# Mutating an antibody against a Comamonas DUF2917 protein

The target is a DUF2917 domain-containing protein from Comamonas.

Target sequence: MPLQAAGTVQALRIPKGRMAVLECQQGLLWLTQQDLLNDRFAEAGQRLHCPGPARLYLGAQGQAPALVRWVLLPPGSSTPA

Starting Fv, numbered sequentially along each chain (H: marks heavy, L: light, and target residues have no prefix): VH: EVQLVESGGGLIQPGGSLRLSCAASGLTSGNSLMSWVRQAPGKGLEWVSVIMSIRFIQYADSVKGRFTISRDNSKNTLYLQMNSLRAEDTAVYYCARSDEDSESWGQGTLVTVSS VL: DIQMTQSPSSLSASVGDRVTITCQASQDVGDNLNWYQQKPGKAPKLLIYDATNLQTGVPSRFSGSGSGTDFTFTISSLQPEDIATYYCQQGNPRQFTFGQGTRLEIK

Backbone model:
């Protein structure tokens, strides 16, 4: 899903028992998760692993657009970050 | 249980400024979603602003450029700086905190903008 | 901006009746829709989150359904303490818009 410059936010909900893997394909991705203190970042080629249940919010850092691809892993899967 | 107490409301003339505070007590979690919601007398609820982190701040179109939301996690306090107040900003202002499995609301503080 | 339209704006029903309130979003919000109850002089109370999930401590007579743009809130058997105004709210992180509310009274 394409992301635009600052001020554009995308929401993603991860179900209990599932894991999302987000891969930044272009630009610089920021990610914040409800109830976690620190934002996370990914440059092109980097991945973020997000176990559910979770509410995620993501956007492009700065003025350049960012592109992200994500997949929801099957139940019972686990992958170290 | 998280308890929220708003303060800072009062009577102000159009064009004036007020700063609202929302103090949280009890157990707080990390990057909770905090919001301001207002309700004009006899009217429905209107969302005003939300903050979760420095990167995730949003405003209703009606207040953009005039209101600023902020939080001080060391004091467990949410703020709303309201500038260039107008008569249509008259309302009870509620603070709300949304955690993953719970939501808390304050009692509200009245802001009256009148000549 | 996402607009949220509730129907009806007010409604009168008898104890034991099934009550249905609808909410329509001006664009697709997925399942990011919440239902709130507000009694006179009180702060709002969250009843249903993410369209269908019952908040902890909320009686099972309350339920929600729908996705996308059309959502329904139901009280399966109305009780006297359910007199309130009910609001839907779109929970999209860019906007958290409320519907105009539905005032529920007991006949």
């Amino acid at each position: 899903m394409p992301l635009q410059a600052a001020g554009t936010v995308q929401a993603l909900r991860i179900p209990k028992g599932r894991m999302a893997v987000l891969e930044c394909q272009q630009g610089l991705l920021w990610l914040t998760q409800q109830d976690l203190l620190n934002d996370r970042f990914a440059e092109a080629g980097q991945r973020l692993h997000c176990p559910g249940p979770a509410r995620l919010y993501l956007g492009a850092q700065g003025q350049a657009p960012a592109l992200v691809r994500w997949v929801l892993l099957p139940p019972g899967s686990s992958t170290p970050a | 249980e998280v308890q929220l107490v708003e303060s800072g409301g009062g009577l102000i003339q159009p064009g004036g400024s007020l700063r609202l505070s929302c103090a949280a007590s009890g157990l707080t979690s990390g990057n909770s979603l905090m919001s301001w919601v207002r309700q004009a007398p006899g009217k429905g609820l209107e969302w005003v602003s939300v903050i979760m982190s420095i990167r995730f701040i949003q405003y209703a179109d009606s207040v953009k450029g005039r209101f600023t939301i902020s939080r001080d996690n060391s004091k467990n306090t949410l703020y709303l700086q309201m500038n260039s107040l107008r008569a249509e900003d008259t309302a009870v202002y509620y603070c709300a905190r949304s955690d993953e499995d719970s939501e808390s609301w304050g009692q509200g503080t009245l802001v009256t903008v009148s000549s | 901006d996402i607009q949220m339209t509730q129907s009806p704006s007010s409604l009168s029903a008898s104890v034991g009746d099934r009550v249905t309130i609808t909410c329509q979003a001006s664009q697709d919000v997925g399942d990011n829709l919440n239902w709130y109850q507000q009694k006179p002089g009180k702060a709002p109370k969250l009843l249903i989150y993410d369209a269908t999930n019952l908040q902890t401590g909320v009686p099972s007579r309350f339920s929600g359904s729908g996705s996308g743009t059309d959502f329904t809130f139901t009280i399966s058997s109305l009780q006297p303490e359910d007199i309130a105004t009910y609001y839907c709210q779109q929970g999209n992180p860019r906007q958290f818009t409320f519907g105009q509310g539905t005032r529920l009274e007991i006949k």

Every structure and binding outcome here comes from computation rather than experiment.

## L:N32D, L:G91I and L:R94N

Do these mutations help the starting antibody stick to the target? Yes, predicted binding improves, and this variant becomes the working design.

In CDR-L1, L:N32 has no steady contact, whereas aspartate forms a salt bridge with R13. In CDR-L3, L:R94 only grazes V9, but the shorter asparagine packs against T8 and V9 and hydrogen-bonds to the V9 backbone. Neither residue at L:91 makes a lasting contact. Charge pairing and backbone recognition could both contribute.

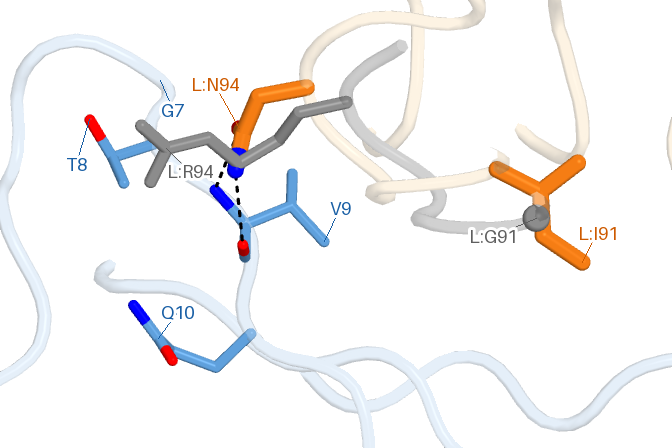
L:R94N and L:G91I near G7, T8, V9 and Q10, with old side chains gray, new ones orange and target residues blue. Here and below, any dashes link polar atoms that lie close in one sampled model; the text counts only contacts that most of the models share.

## H:S29H, H:D99T and L:N94S

Is there a binding penalty from this set? Yes, a penalty is predicted, and the working design stays.

The variant cannot be placed reliably, so only the old contacts offer clues. H:S29 in CDR-H1 brushes D35, and H:D99 in CDR-H3 packs against it despite their shared charge. Serine at L:94 may be too short to preserve asparagine's hold on T8 and V9.

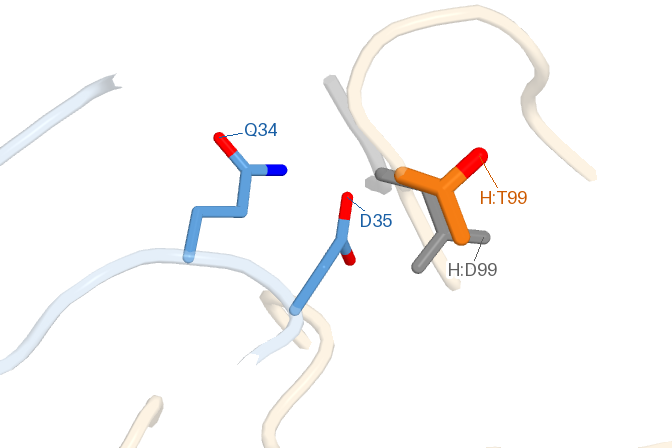
H:D99T beside Q34 and D35.

## H:S29K, H:R55A, H:E100D and L:D50N

Say we engineer these in: gain, loss or no real change? A large predicted loss, so none is kept.

No trustworthy pose emerges. Alanine removes the CDR-H2 arginine that lies against W30, F41 and Q61, while asparagine neutralizes L:D50, the CDR-L2 partner of R13 and R55. Either could matter more than changes at H:29 and H:100, both near D35.

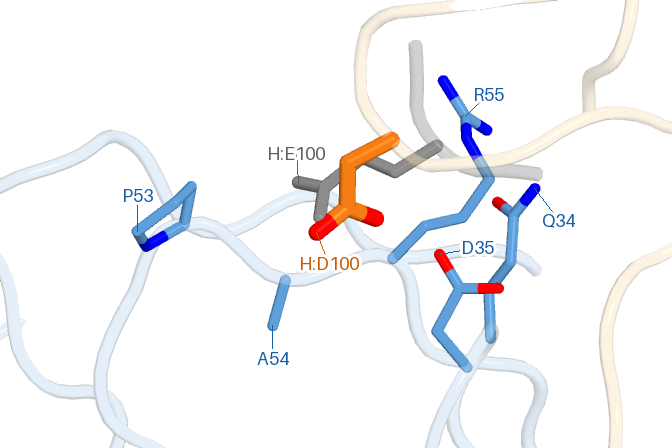
H:E100D with Q34, D35, P53, A54 and R55.

## H:S29D, H:M52L, H:F56M and L:N94S

Is this variant tighter or looser than the working design? Looser, by prediction, and it is set aside.

In CDR-H2, leucine keeps H:M52's contacts with T32, Q34 and Y57, while methionine at H:56 trades W30 for T32. H:D29 finds no stable partner. L:S94 loses T8 and the hydrogen bond to V9, and H:N31 loses its bonds to L36 and L37. These missing bonds may explain the decline.

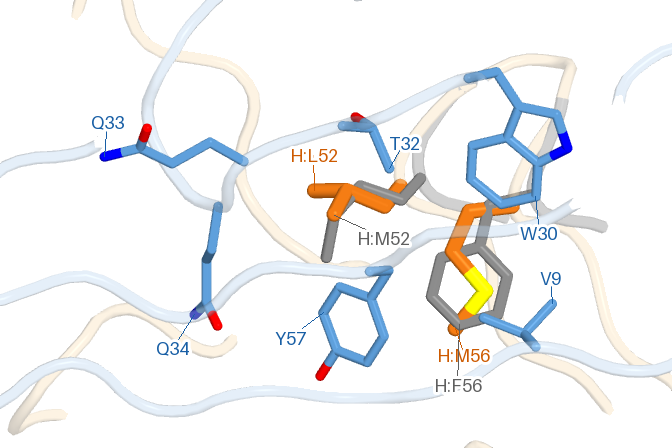
H:M52L and H:F56M among V9, W30, T32, Q34 and Y57.

## H:L33Y, H:F56M and H:D99T

Does this combination strengthen binding? No, modelled binding worsens, and the mutations are dropped.

Tyrosine enlarges a CDR-H1 residue that scarcely reaches Q34, methionine replaces the ring lying against V9, W30 and Y57, and threonine removes a charge beside D35. With the new pose uncertain, the contacts do not explain the result.

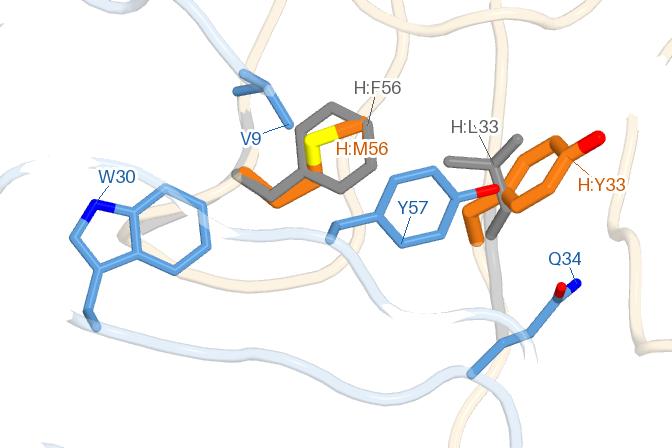
H:F56M and H:L33Y near V9, W30, Q34 and Y57.

## H:N31S, H:D99S, H:E100A and L:P93L

Do these carry a binding cost? Yes, the prediction shows one, so the working design stands.

The variant's placement is unresolved. In the working design, H:N31 in CDR-H1 hydrogen-bonds along the D35–L37 backbone, and L:P93 in CDR-L3 nestles against V9, Q10, A11 and Y57. Disturbing either fit might outweigh removing two acids near D35.

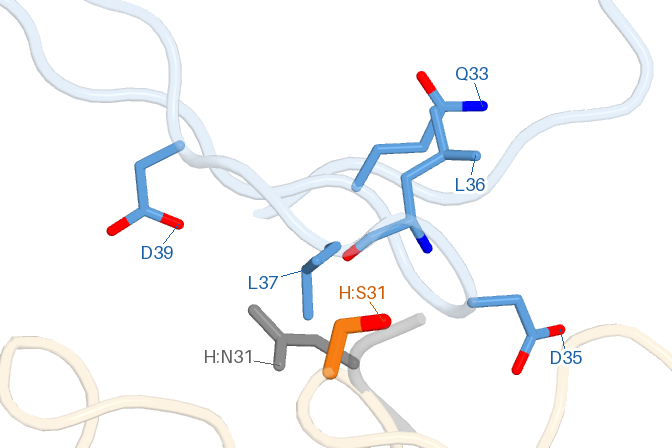
H:N31S beside Q33, D35, L36, L37 and D39.

## H:M52R, H:F56D and L:N94K

Would these bring a gain, a loss or little change? A large computed loss, and they are discarded.

No dependable complex is modelled. All three put charges where neutral residues pack, against a surface that includes V9, W30 and Y57. Burying a charge without a partner is costly, which may be the trouble here.

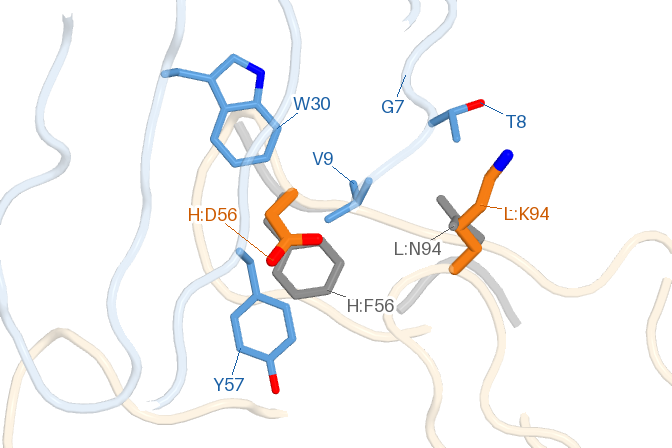
L:N94K and H:F56D near T8, V9, W30 and Y57, with the variant laid onto the earlier design's pose.

## L:D31T, L:D32N and L:P93F

Tighter or looser with these light-chain mutations? The prediction is looser, so nothing carries forward.

CDR-L1 loses two acids near R13, including the salt-bridging L:D32, and a bulky ring replaces the compact L:P93. Weaker attraction or crowding is plausible, though the pose is too uncertain to tell.

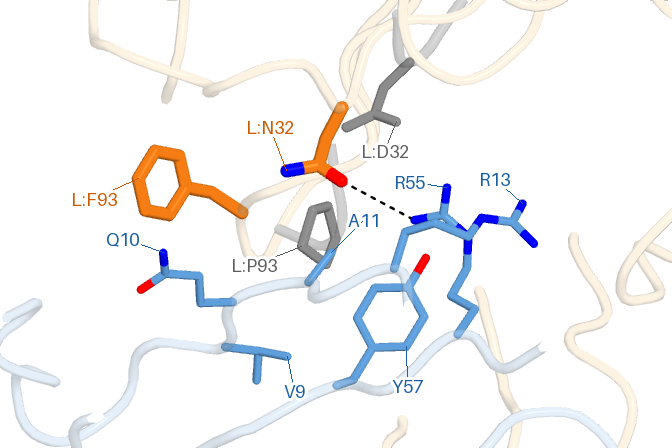
L:P93F and L:D32N with V9, Q10, A11, R13, R55 and Y57.

## H:L33Y, H:Q58L and L:P93K

Does the antibody hold on better with these? Yes, computed binding improves, giving a new working design.

H:Y33 packs against Q34 and Y57 and hydrogen-bonds to the Q34 backbone, where leucine hardly touched. In CDR-H2, H:L58 exchanges glutamine's bond to G7 for packing along G7, T8 and V9. L:K93 keeps only Q10 of proline's partners, but L:I91 gains a backbone bond to Y57 and L:D32 a salt bridge to R55.

These gains seem to outweigh the losses, which include H:N31's bonds to L36 and L37. H:L33Y appeared in a losing variant earlier, so its companions matter.

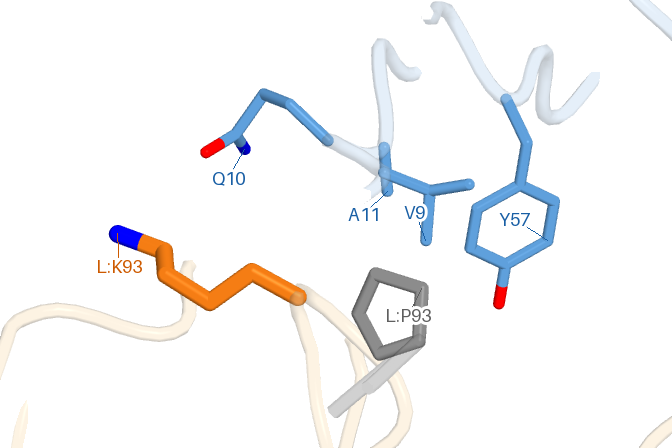
L:P93K beside V9, Q10, A11 and Y57.

## H:Y33W, H:F56Y, L:D50I and L:K93R

Is any penalty attached to this group? Yes, a heavy one is predicted, and the group is rejected.

The model settles on no clear pose. Tryptophan is bulkier than H:Y33 and lacks its hydroxyl, while H:F56Y adds a hydroxyl in close quarters by V9 and W30. L:K93R preserves the charge near Q10, but isoleucine cannot form L:D50's salt bridges, making it a likely contributor.

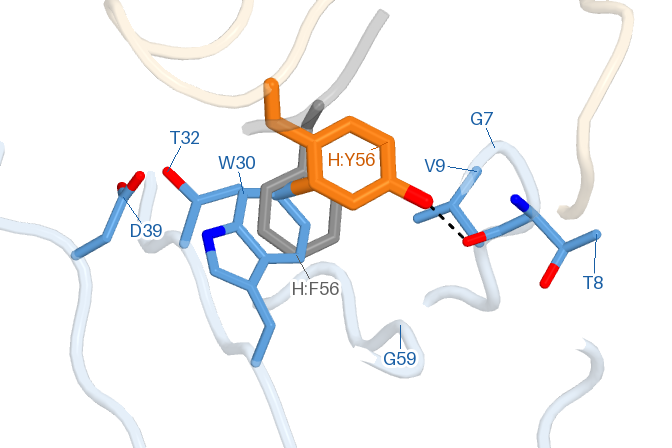
H:F56Y among V9, W30, T32, D39 and G59.

## H:Y33E, H:S53K, H:R55D and H:F56L

Suppose we make these changes: does binding rise, fall or hold? It is predicted to fall sharply, and we keep the working design.

The new contacts cannot be read with confidence. Two packing rings disappear, lysine replaces the small CDR-H2 serine bonded to D39, and H:55 turns acidic near that same aspartate. Poorer fit and repulsion are both possible.

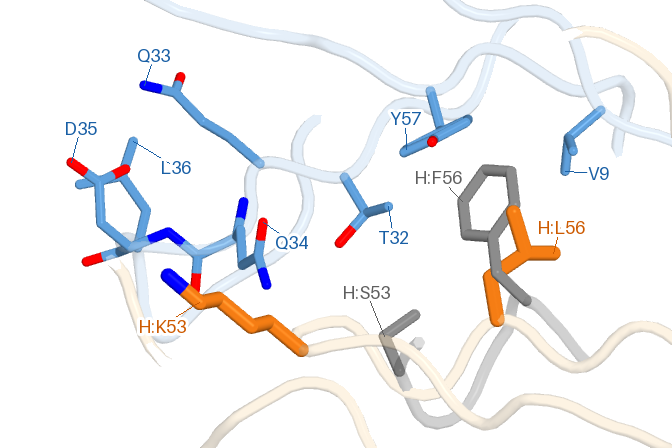
H:F56L and H:S53K near V9, T32, Q34, D35 and Y57, with the variant superimposed on the earlier design's pose.

## H:N31K, H:S53D and L:D50N

Is the grip tighter or looser here? Far looser in the model, so these are left behind.

No convincing arrangement is found. Lysine replaces the asparagine bonded to T32, aspartate at H:53 would face the like-charged D39, and L:50 again loses its charge. The last two changes probably make a poor electrostatic match.

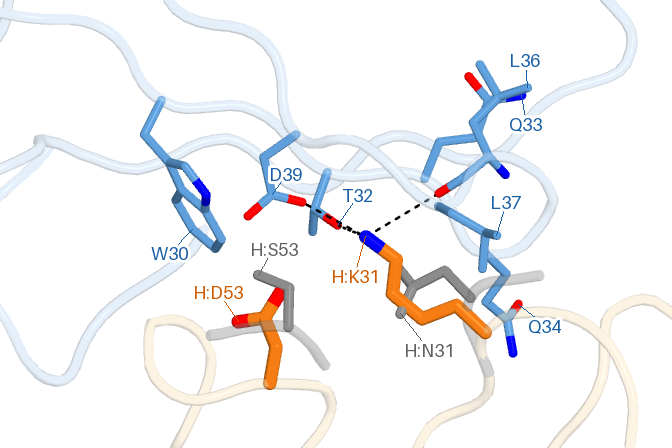
H:N31K and H:S53D near T32, Q34, L36, L37 and D39.

## H:M52L, H:F56M, H:E100L and L:Q95P

Do these improve the antibody's hold? Yes, predicted binding improves greatly, and this becomes the working design.

H:E100 sat near the like-charged D35; leucine instead packs against A54 and R55. H:Y33 and L:I91 also gain packing on R55. H:L52 retains Y57 and H:M56 retains V9, W30 and T32, though both shed other contacts. L:95 in CDR-L3 has no steady contact before or after.

Exchanging repulsion for packing is an appealing explanation, especially as the two CDR-H2 mutations appeared in an earlier loss, but no variant isolates it.

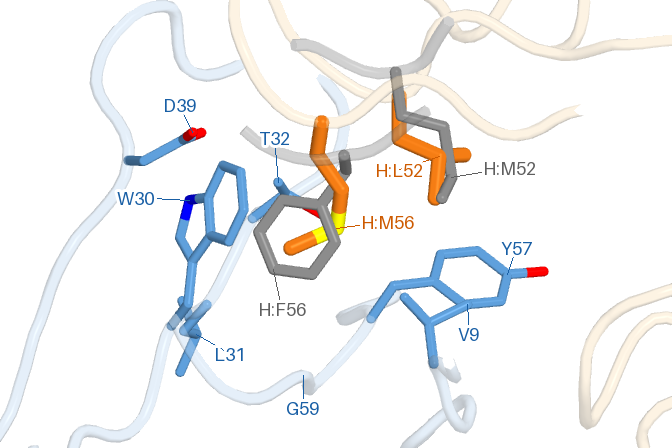
H:F56M and H:M52L with V9, W30, L31, T32, Y57 and G59.

## H:S29D, H:D99T and L:Q55A

Does binding pay a price for these? No price is predicted, and no bonus either, so the working design stays.

H:T99 sheds the repulsion with D35 and makes a backbone hydrogen bond to Q34, but H:D29 brings a new acid close to D35. The effects may cancel, or both may be small. L:55 in CDR-L2 makes no lasting contact either way.

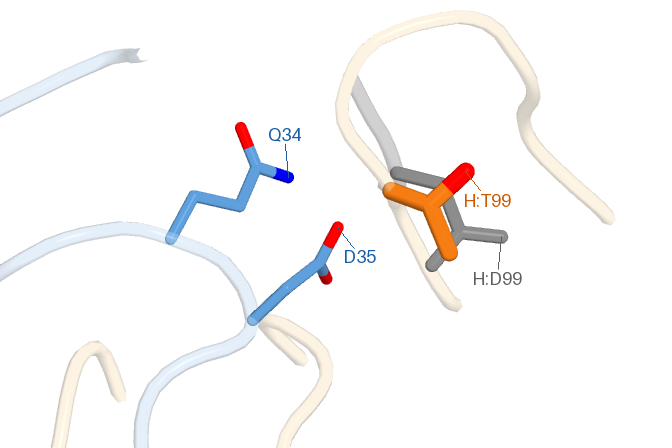
H:D99T next to Q34 and D35.

## H:L52S, L:D31N and L:N94G

Build these in, and is it a gain, a loss or a draw? A large predicted loss, so they are not adopted.

Serine gives up H:L52's packing on Y57 and merely brushes T32. L:N31 loses the salt bridge to R13. L:G94 still hydrogen-bonds through its backbone to T8 and V9, but has no side chain to pack with. Backbone bonds apparently cannot offset the lost packing and charge pairing.

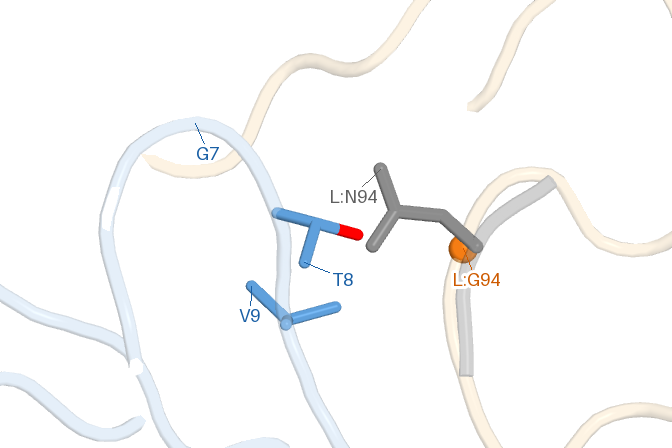
L:N94G alongside G7, T8 and V9.

## H:N31F, H:R55L and H:D99A

Tighter or looser than the working design? Neither; predicted affinity is about the same, and the working design remains.

H:F31 keeps the backbone bond to D35 and packing on L36 and L37, though not the bond to L36. Leucine at H:55 rests on W30 as arginine did, suggesting that its charge is dispensable here. H:A99 removes the acid near D35 and bonds to Q34 through its backbone, again without a net gain.

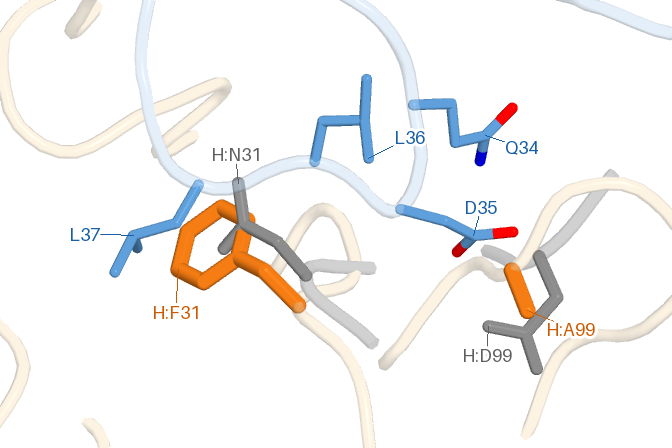
H:N31F and H:D99A beside Q34, D35, L36 and L37.

## H:S53M, L:N94Y and L:F96L

Does this trio make the antibody stick better? No, modelled binding is much worse, and the trio is dropped.

Methionine loses H:S53's bond to D39 and lies along Q33–L36, while H:N31 loses its backbone bond to D35. L:Y94 keeps a backbone bond to V9 and reaches Y57, but leucine at L:96 in CDR-L3 loses phenylalanine's contact with Y57. The added bulk may disrupt a precise fit.

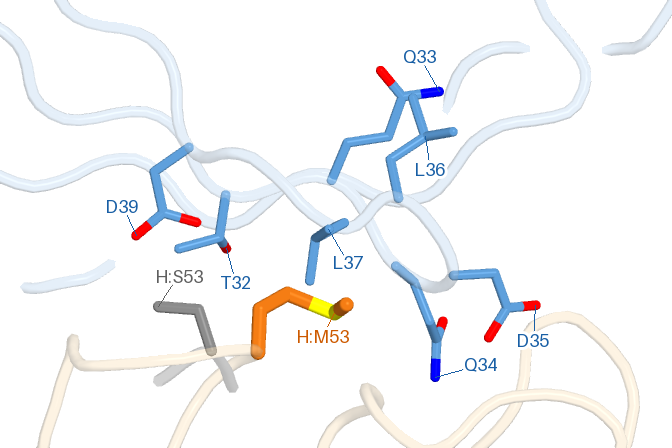
H:S53M with T32, Q33, Q34, D35, L36 and D39.

## H:L100S, L:D50I and L:F96N

Any binding penalty from these? Yes, a large one is computed, and the working design is unchanged.

The variant has no reliable pose. Small polar residues replace H:L100, which packs on A54 and R55, and L:F96, which packs on Y57. L:D50's salt bridges also go, so the hold on this strand is probably weakened in several places.

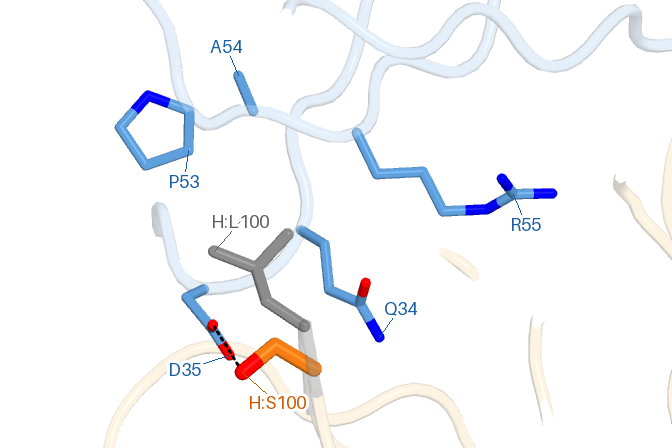
H:L100S near Q34, D35, P53, A54 and R55.

## The resulting design and what the target favors

The best design is the one formed by adding H:M52L, H:F56M, H:E100L and L:Q95P. It also carries H:L33Y, H:Q58L, L:N32D, L:G91I, L:P93K and L:R94N. It is predicted to bind far better than the start, with a confidently modelled interface.

Final sequences: VH: EVQLVESGGGLIQPGGSLRLSCAASGLTSGNSYMSWVRQAPGKGLEWVSVILSIRMILYADSVKGRFTISRDNSKNTLYLQMNSLRAEDTAVYYCARSDLDSESWGQGTLVTVSS VL: DIQMTQSPSSLSASVGDRVTITCQASQDVGDDLNWYQQKPGKAPKLLIYDATNLQTGVPSRFSGSGSGTDFTFTISSLQPEDIATYYCQQINKNPFTFGQGTRLEIK

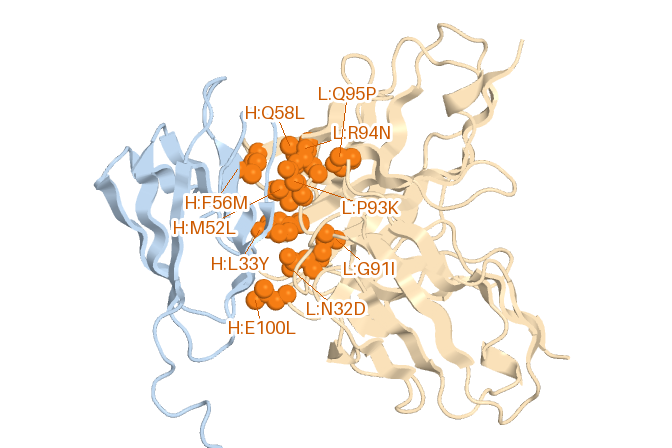
The whole final complex, with the target pale blue, the binder pale orange and side chains that differ from the start as orange spheres.

Because mutations came in groups, preferences at single positions are inferences. The predictions favor acids at L:31, L:32 and L:50, facing R13 and R55. Every variant that removes L:D50 fares much worse.

They also favor hydrophobic packing: H:L52 and L:F96 on Y57, methionine or phenylalanine at H:56 on V9 and W30, H:L58 on V9, and H:L100 on A54 and R55. H:Y33 combines ring packing with hydrogen bonds to the target backbone. Compact polar residues suit two other sites, H:S53 by D39 and L:N94 by V9, while H:31, H:55 and H:99 tolerate some change.

The predictions argue against neutralizing the light-chain acids, placing charges at H:52 or H:56, putting bulk or an acid at H:53, and replacing the side chains that pack on Y57 with small polar ones.